# Reading a minibinder interface on an AAA domain protein

The target is an AAA domain-containing protein from Bacillota, and the sequence shown may be just one domain of it.

Target sequence: MNDQASTLRSMVSQRDAGTHNNMRVIAVGSGKGGVGKTSFVVNLAIALSELNYRVIVLDGDLGLANVDVVFGMTAKYSIRHLLSGEKRIEDILCPVKRGIKVLPGASGMFELANLDRGQLKNVLVNLGRLEKMADVLLIDTGAGLGHTVLNFLCASDEVIVITTPEPPAMADAYGLLKSLKGQQEQLNLKIVINRIHHESEAEICFEKLEHAAKKFLGLRVNLLGWIYDDPLMGKSIMEQYPLGLANPESLAYKYIQWIAGNVTGMDQRPPSSSGGIRKLIFSILKN

Starting 65-residue minibinder: MEKKIWTEEEIKEVLREYKKDNPDFSDQEIDELAYLYKGTEISEDEIIERLKEALESLKESDDDE

Folding the sequences together gives this model.
């Protein structure tokens, strides 16, 4: 049963199966700033691309292109040009190293509430194209706990909360978890603990967050991993060249690679019948 | 400034004093922060400022009720 017609039918069936949502939407949050979130997102993208994932990074801060700085790039267009009809999503995506693409911040998210039906259909068609272009969408959420940040987090398949062992950062991470309690109880919540000096710091920090989340919020969180404090990370930001490209042997990048492996090893959920990005858009339109 | 290691109950006492002038904060928020901050080695002046900031952060997370 290996004739030409049978082969062609298999290829068509595989193409139709590809219309299932295979793109994982992973949002990274921290509450307030200062924990190394953007550097983590950038280097996680690099580590995932080394594992042969096609990665798109969405810069969720509409006016502050932090991903641009870490990659040393400048975006020509934004989602605003998509909304105006000037550009398609493919024209807005910014290719960077290792086949990673950056979707510059969602400056047009405010305007989504004012779209006519033709504009809305155009946006949905273009967002649907992302599902064909990537295996993973990483969302670097903006600063704060505003409505837009929470919408990204609640619509994602997985949420990574990044913190440091310092109590102020833990309190910020806890505040983010608290904001999510009222929104969606079915979130897949993972913790990353950055800038440790000893493994015990990660253990103590996670135990505090896990206990507080369970006791006070009724939320379950899982430990995704930790990252040692590494001066090469700060240097990579100043030089505008990501740590995983400049110093792939660095301690911090080795632990980010370990975290990337944990992300891929945890992908055992059934395929979603609706895409993560489509779910995000429908969530915004309902509200 | 002399640093010390703060117990959960010592932190609750600081937060209860702050709450007297800031009644919008709840006893649960005090319990949450005391649990997160316990065991921290920090001076009294600095922990008071950090706890005030943390309470405001937790309050902001509830503002969309």
């Amino acid at each position: 049963m290996n004739d030409q017609a049978s082969t062609l039918r298999s290829m068509v069936s595989q193409r139709d199966a590809g219309t299932h949502n295979n793109m994982r939407v992973i949002a990274v949050g921290s509450g307030k700033g200062g924990v190394g979130k953007t550097s983590f997102v950038v280097n996680l993208a690099i580590a995932l691309s080394e594992l042969n994932y096609r990665v798109i990074v969405l810069d969720g801060d509409l006016g502050l292109a932090n991903v641009d700085v870490v990659f040393g790039m400048t975006a020509k267009y934004s989602i605003r040009h998509l909304l105006s009809g000037e550009k398609r999503i493919e024209d807005i995506l910014c290719p960077v190293k290792r086949g990673i693409k950056v979707l510059p911040g969602a400056s047009g998210m405010f305007e989504l509430a004012n779209l006519d039906r033709g504009q809305l259909k155009n946006v949905l068609v273009n967002l649907g194209r992302l599902e064909k272009m990537a295996d993973v969408l990483l969302i670097d959420t903006g600063a704060g706990l505003g409505h837009t940040v929470l919408n990204f987090l609640c619509a994602s398949d997985e949420v990574i909360v990044i913190t440091t062992p310092e109590p102020p950062a833990m309190a910020d991470a806890y505040g983010l978890l608290k904001s999510l309690k009222g929104q969606q109880e079915q979130l897949n919540l993972k913790i990353v603990i950055n800038r440790i000096h000893h493994e015990s710091e990660a253990e103590i920090c996670f135990e505090k967050l896990e206990h507080a989340a369970k006791k006070f919020l009724g939320l379950r969180v899982n430990l995704l991993g930790w990252i040692y404090d590494d001066p090469l990370m700060g240097k990579s930001i100043m030089e505008q060249y990501p740590l995983g490209l400049a110093n792939p042997e660095s301690l911090a990048y080795k632990y980010i690679q370990w975290i990337a492996g944990n992300v891929t090893g945890m992908d055992q959920r059934p395929p979603s019948s609706s895409g993560g990005i489509r779910k995000l858009i429908f969530s915004i339109l309902k509200n | 400034m002399e640093k010390k290691i703060w117990t959960e109950e010592e932190i609750k006492e600081v937060l209860r004093e702050y709450k007297k002038d800031n009644p919008d904060f709840s006893d649960q928020e005090i319990d949450e922060l005391a649990y997160l901050y316990k065991g921290t080695e920090i001076s009294e002046d600095e922990i008071i400022e950090r706890l005030k900031e943390a309470l405001e952060s937790l309050k902001e997370s509830d503002d969309d009720e």

The site is mostly helical, spanning the target's Pro167 to Gln183 and Lys208 to Leu217, with Lys32 and Leu145 in nearby loops. Every structure and binding effect here comes from computation, not experiment. Each mutant is compared with the current lead, initially the starting design. Mutations are always in the binder.

## 1. Leu36 to Glu, Glu60 to Leu

The binder's Leu36, in helix 2, rests against target Tyr174 and hydrogen-bonds through its backbone to Lys208. Glu60, in helix 3, grazes target Lys32.

In this mutant, predicted recognition of the target is far poorer than in the current lead. No reliable bound arrangement emerges. Burying a charge in place of leucine is a plausible cause, but the two mutations cannot be separated.

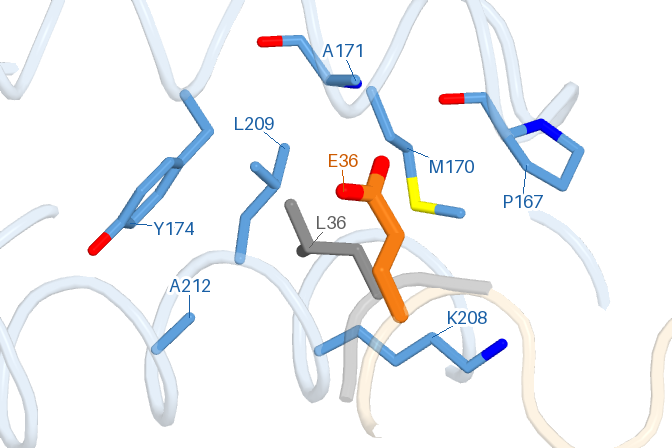
Leu36 to Glu, overlaid on the earlier pose near target Tyr174 and Lys208, with the old side chain gray, the new one orange and target residues blue. The close-ups each come from a single predicted structure, whose polar contacts are dashed; the text counts only contacts that most of the models share.

## 2. Tyr35 to Gly

Tyr35, in helix 2, lies against target Lys208 and His211.

Bearing glycine here, the binder is predicted to bind much less strongly. Gly35 keeps no consistent contact. Having no side chain, glycine may both vacate the surface and loosen the helix.

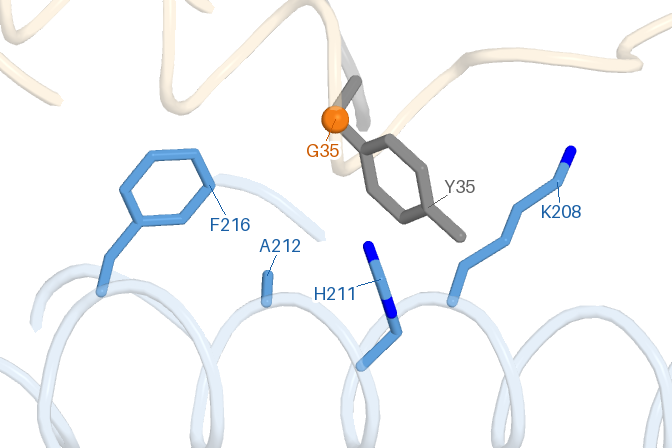
Tyr35 to Gly, with target Lys208, His211 and Phe216.

## 3. Asp62 to Pro

Asp62, late in helix 3, forms a salt bridge with target Lys178.

With proline in its place, predicted binding holds, and the current lead stays. Pro62 sits against target Leu150 instead. This nonpolar contact may offset the lost bridge, and proline is probably easier to accommodate near a helix end.

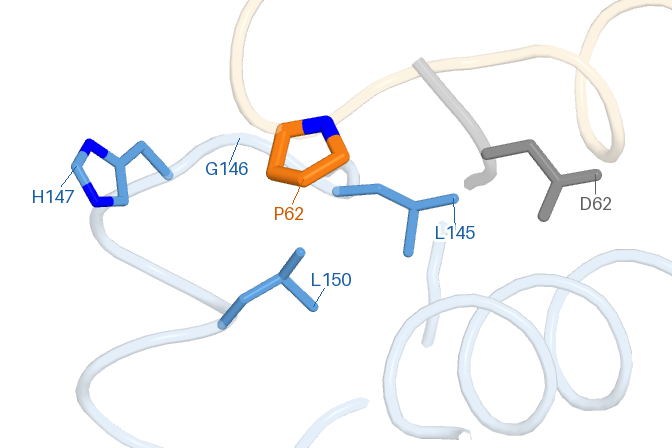
Asp62 to Pro near target Leu145 and Leu150, with the old binder overlaid on the new pose.

## 4. Arg50 to Gln

Arg50, in helix 3, leans on target Pro168.

In the Gln50 mutant, modelled recognition improves, making it the current lead. Glutamine touches the same proline, so contacts do not explain the gain. A shorter, uncharged polar side chain may simply suit this spot better.

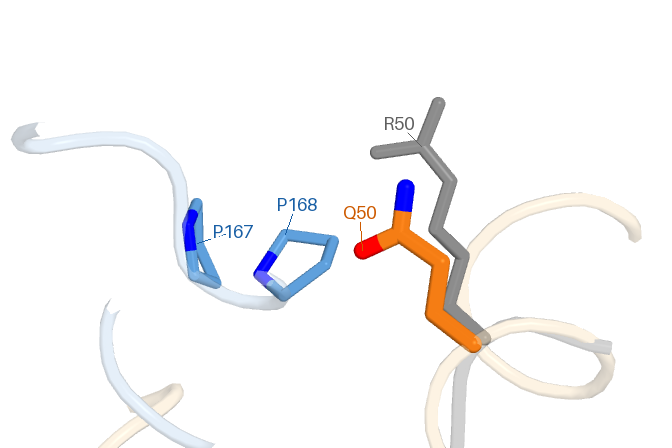
Arg50 to Gln, with target Pro167 and Pro168.

## 5. Lys20 to Ala

Lys20, in helix 1, has no lasting contact with the target.

Carrying alanine, the binder is expected to bind with about the same strength, and the mutation is not kept. Ala20 makes no contact either, consistent with a position outside the interface.

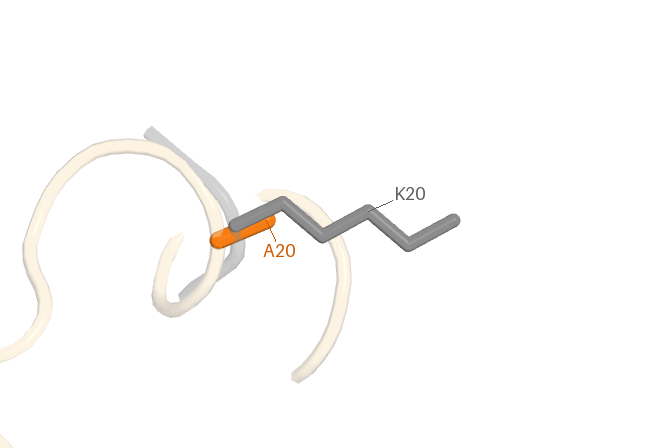
Lys20 to Ala, with no target residue close enough to draw.

## 6. Tyr35 to Ser

Here serine replaces the binder ring that lies against target Lys208 and His211.

Computed binding holds, leaving the current lead in place. Ser35 only brushes Lys208, His211, Ala212 and Phe216. The ring therefore seems dispensable, and glycine's penalty more likely reflects backbone flexibility or having no side chain at all.

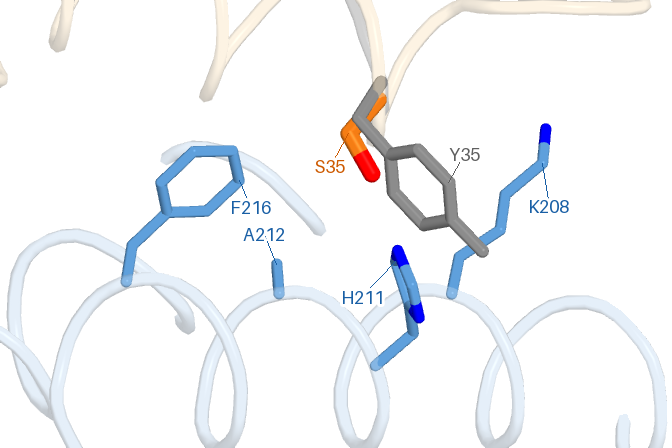
Tyr35 to Ser, with target Lys208, His211, Ala212 and Phe216.

## 7. Tyr37 to Phe, Ser61 to Ala

Tyr37, in helix 2, rests on target Pro167. Ser61, in helix 3, sits against target Gly175 and hydrogen-bonds to its backbone and to Ser179.

Predicted recognition roughly equals that of the current lead, so the pair is not kept. Phe37 covers Pro167 and Pro168, Ala61 meets Gly175 and Lys178, and the binder's Ser57 gains a hydrogen bond to Asp172. Neither hydroxyl appears essential, although opposing effects could cancel.

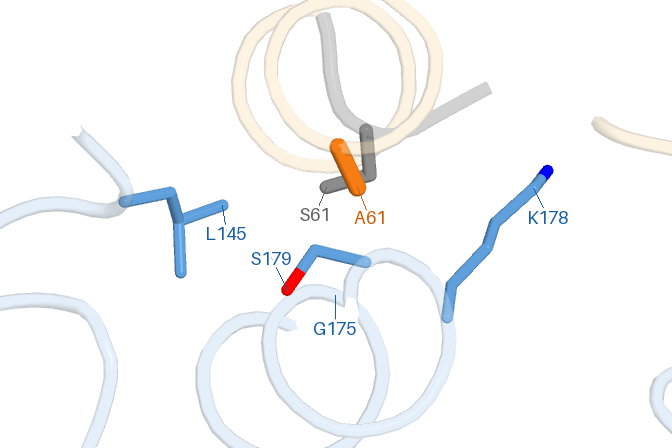
Ser61 to Ala, with target Gly175, Lys178 and Ser179.

## 8. Leu33 to Ile

Leu33, in helix 2, just reaches target Ala171.

With isoleucine, the binder's predicted strength is about unchanged, and the current lead stands. Ile33 loses that faint contact, which probably contributed little.

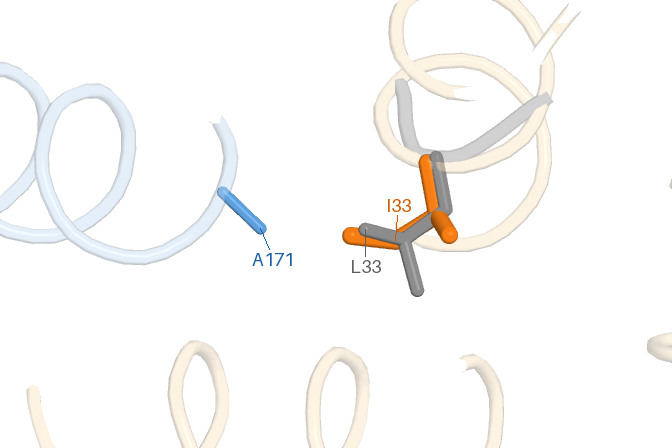
Leu33 to Ile, with target Ala171.

## 9. Thr40 to Lys, Leu58 to Gln

Thr40, in a short strand, touches target Pro167. Leu58, in helix 3, presses against target Tyr174.

Together these mutations worsen predicted binding and are dropped. Lys40 keeps Pro167 and adds a salt bridge to Glu166, while Gln58 leaves Tyr174 and only skims Lys178. The binder's Ser57 gains a hydrogen bond to Lys32, but Ser61 loses Gly175 and Asp62 no longer lies against Lys178. Losing the leucine may unseat helix 3, though neither mutation is tested alone.

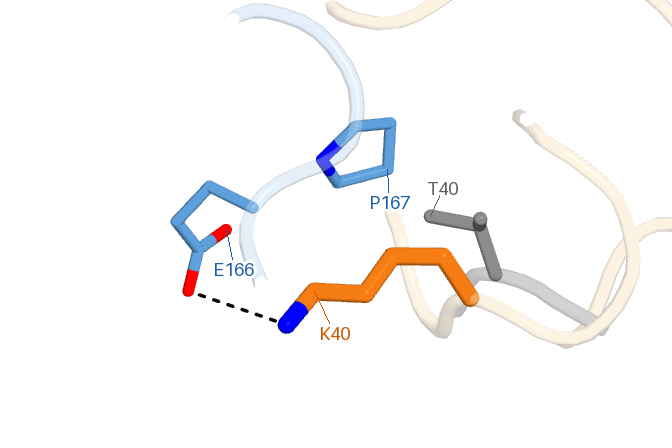
Thr40 to Lys, with target Glu166 and Pro167.

## 10. Gln50 to Ile

The current lead's Gln50 rests on target Pro168.

In the Ile50 mutant, computed recognition is poorer, so glutamine stays. Isoleucine still touches Pro168, but the binder's Thr40 loses Pro167, Leu36 loses its backbone bond to Lys208, and Tyr35 shifts from Lys208 toward Ala212, Lys215 and Phe216. The stiff, branched side chain may nudge the whole binder out of position.

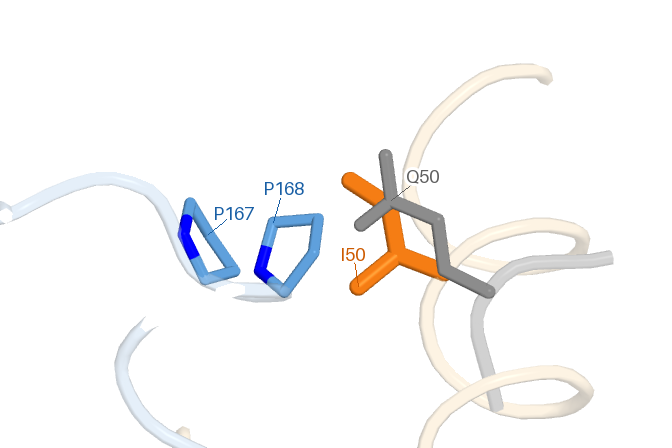
Gln50 to Ile, with target Pro167 and Pro168.

## 11. Leu36 to Val, Ala54 to Met

Leu36 nestles against target Tyr174 and Lys208, with its backbone bonded to the latter. Ala54, in helix 3, lightly touches target Ala171.

Bearing both mutations, the binder is predicted to bind far less strongly. Val36 keeps the backbone bond but contacts Met170 and Ala171 instead, while Met54 meets Pro168 and Ala171. The binder's Tyr35 slips off Lys208, and Ser61 off Gly175. Valine may be too short to reach Tyr174, methionine may wedge the surfaces apart, or both.

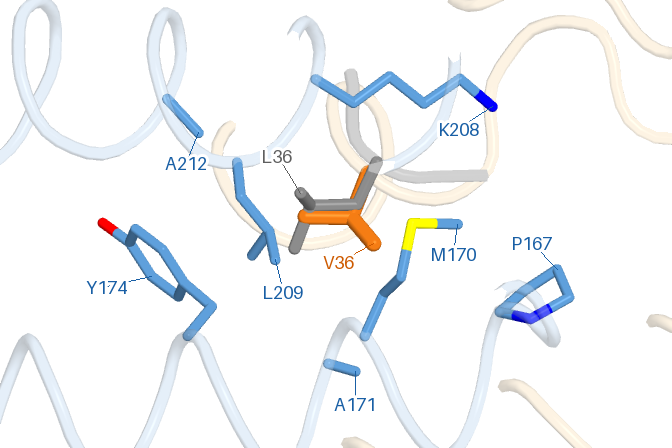
Leu36 to Val, with target Met170, Ala171, Tyr174 and Lys208.

## 12. Leu36 to Asp

This time the leucine against target Tyr174 and Lys208 changes alone.

With aspartate, predicted binding worsens sharply, and the model finds no dependable placement for the binder. This isolates position 36 as sensitive. Despite the nearby target lysine, the spot probably needs hydrocarbon bulk, which a short, charged side chain cannot supply.

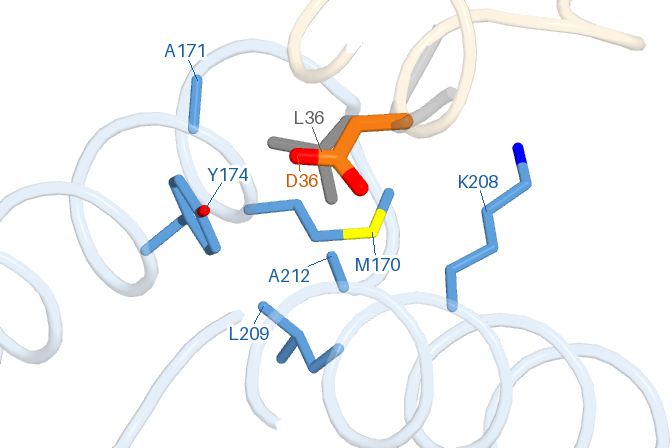
Leu36 to Asp, overlaid on the earlier pose near target Tyr174, Lys208 and Leu209.

## 13. Leu36 to Tyr, Ala54 to Val

Both side chains grow: Leu36, which contacts target Tyr174 and Lys208, and Ala54, which grazes target Ala171.

Modelled recognition is far poorer than in the current lead, which is retained. The binder's placement is too uncertain to read contacts from. Crowding is a reasonable guess, but either mutation could be responsible.

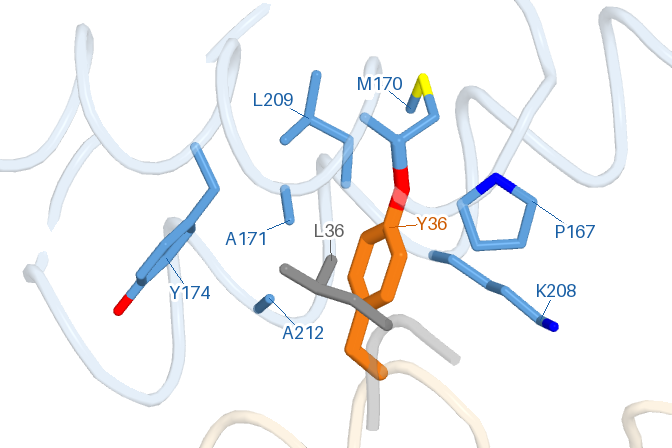
Leu36 to Tyr, with target Met170, Ala171, Tyr174 and Lys208.

## 14. Ser57 to Thr, Asp64 to Asn

Both lie in helix 3. Ser57 makes glancing contact with target Lys32 and Asp172, and Asp64 has no regular partner.

Carrying this pair, the binder is expected to bind more strongly and becomes the current lead. Thr57 lies against Lys32 and hydrogen-bonds to it, while Asn64 brushes Leu145. Threonine's extra methyl may steady its hydroxyl beside the lysine, but the credit belongs to the pair.

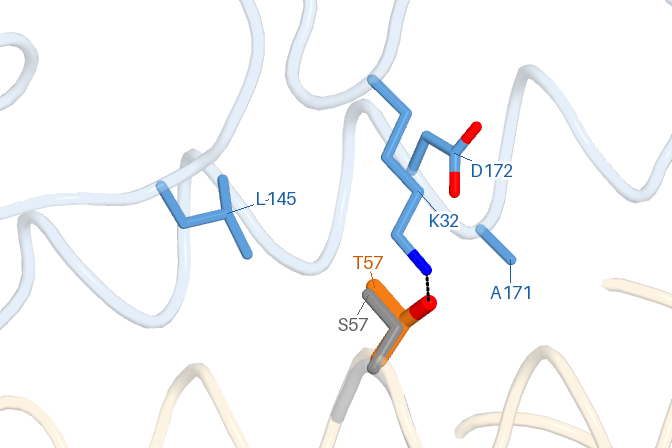
Ser57 to Thr, with target Lys32, Leu145 and Asp172.

## 15. Ser61 to Ala, Glu65 to Gln

Ser61 sits against target Gly175 and Lys178, hydrogen-bonding to Ser179 and the Gly175 backbone. The terminal Glu65 just reaches target Gln183.

With these mutations, predicted binding improves, and both are kept. Ala61 fits against Gly175, Lys178 and Ser179, Gln65 hydrogen-bonds to the Lys178 backbone, and the binder's Glu60 settles against Leu145. Glutamine's amide can donate to a backbone carbonyl, as glutamate ordinarily cannot, and alanine favors a helix. Ala61 brought no net gain alongside Phe37, so Gln65 may matter more, but neither is isolated.

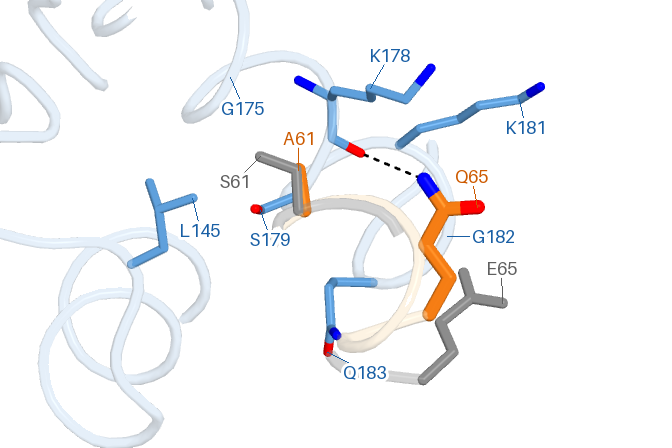
Ser61 to Ala and Glu65 to Gln, with target Gly175, Lys178, Ser179 and Gln183.

## What the predictions favor

The best design combines Gln50, Thr57, Ala61, Asn64 and Gln65. Its interface is modelled confidently, and its predicted binding is far better than that of the starting design.

Final sequence: MEKKIWTEEEIKEVLREYKKDNPDFSDQEIDELAYLYKGTEISEDEIIEQLKEALETLKEADDNQ

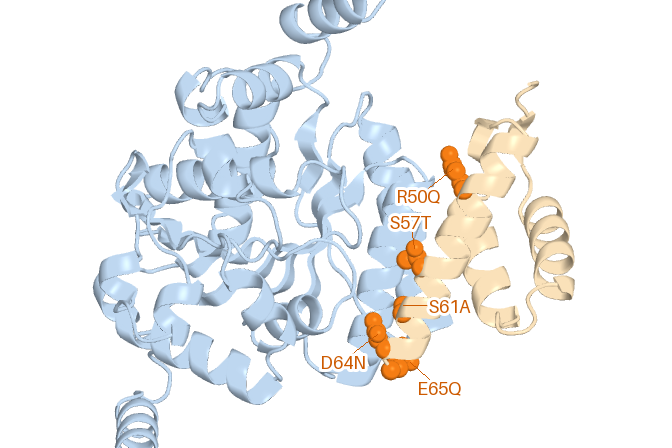
The final complex, with the target pale blue, the binder pale orange and side chains that differ from the start as orange spheres.

The predictions favor a nonpolar center, with binder Leu36 against target Tyr174 and Lys208 and, less certainly, Leu58 against Tyr174. Around it, binder Glu32 engages Tyr174 and Lys178, while Gln28 and Asp31 meet Phe216, although these positions are never varied.

Along helix 3, the favored side chains are uncharged and modest in size: glutamine at 50 beside target Pro168, threonine at 57 beside Lys32, and alanine at 61 against Gly175. Amides at 64 and 65 reach the backbone of Leu145 and Lys178. The evidence for 57, 61, 64 and 65 comes only from paired mutations.

Binder position 35 accepts tyrosine or serine, and 20, 33 and 62 tolerate the changes tried. The predictions argue against glycine at 35, isoleucine at 50 and an acidic residue at 36. They also discourage resizing Leu36 while enlarging Ala54.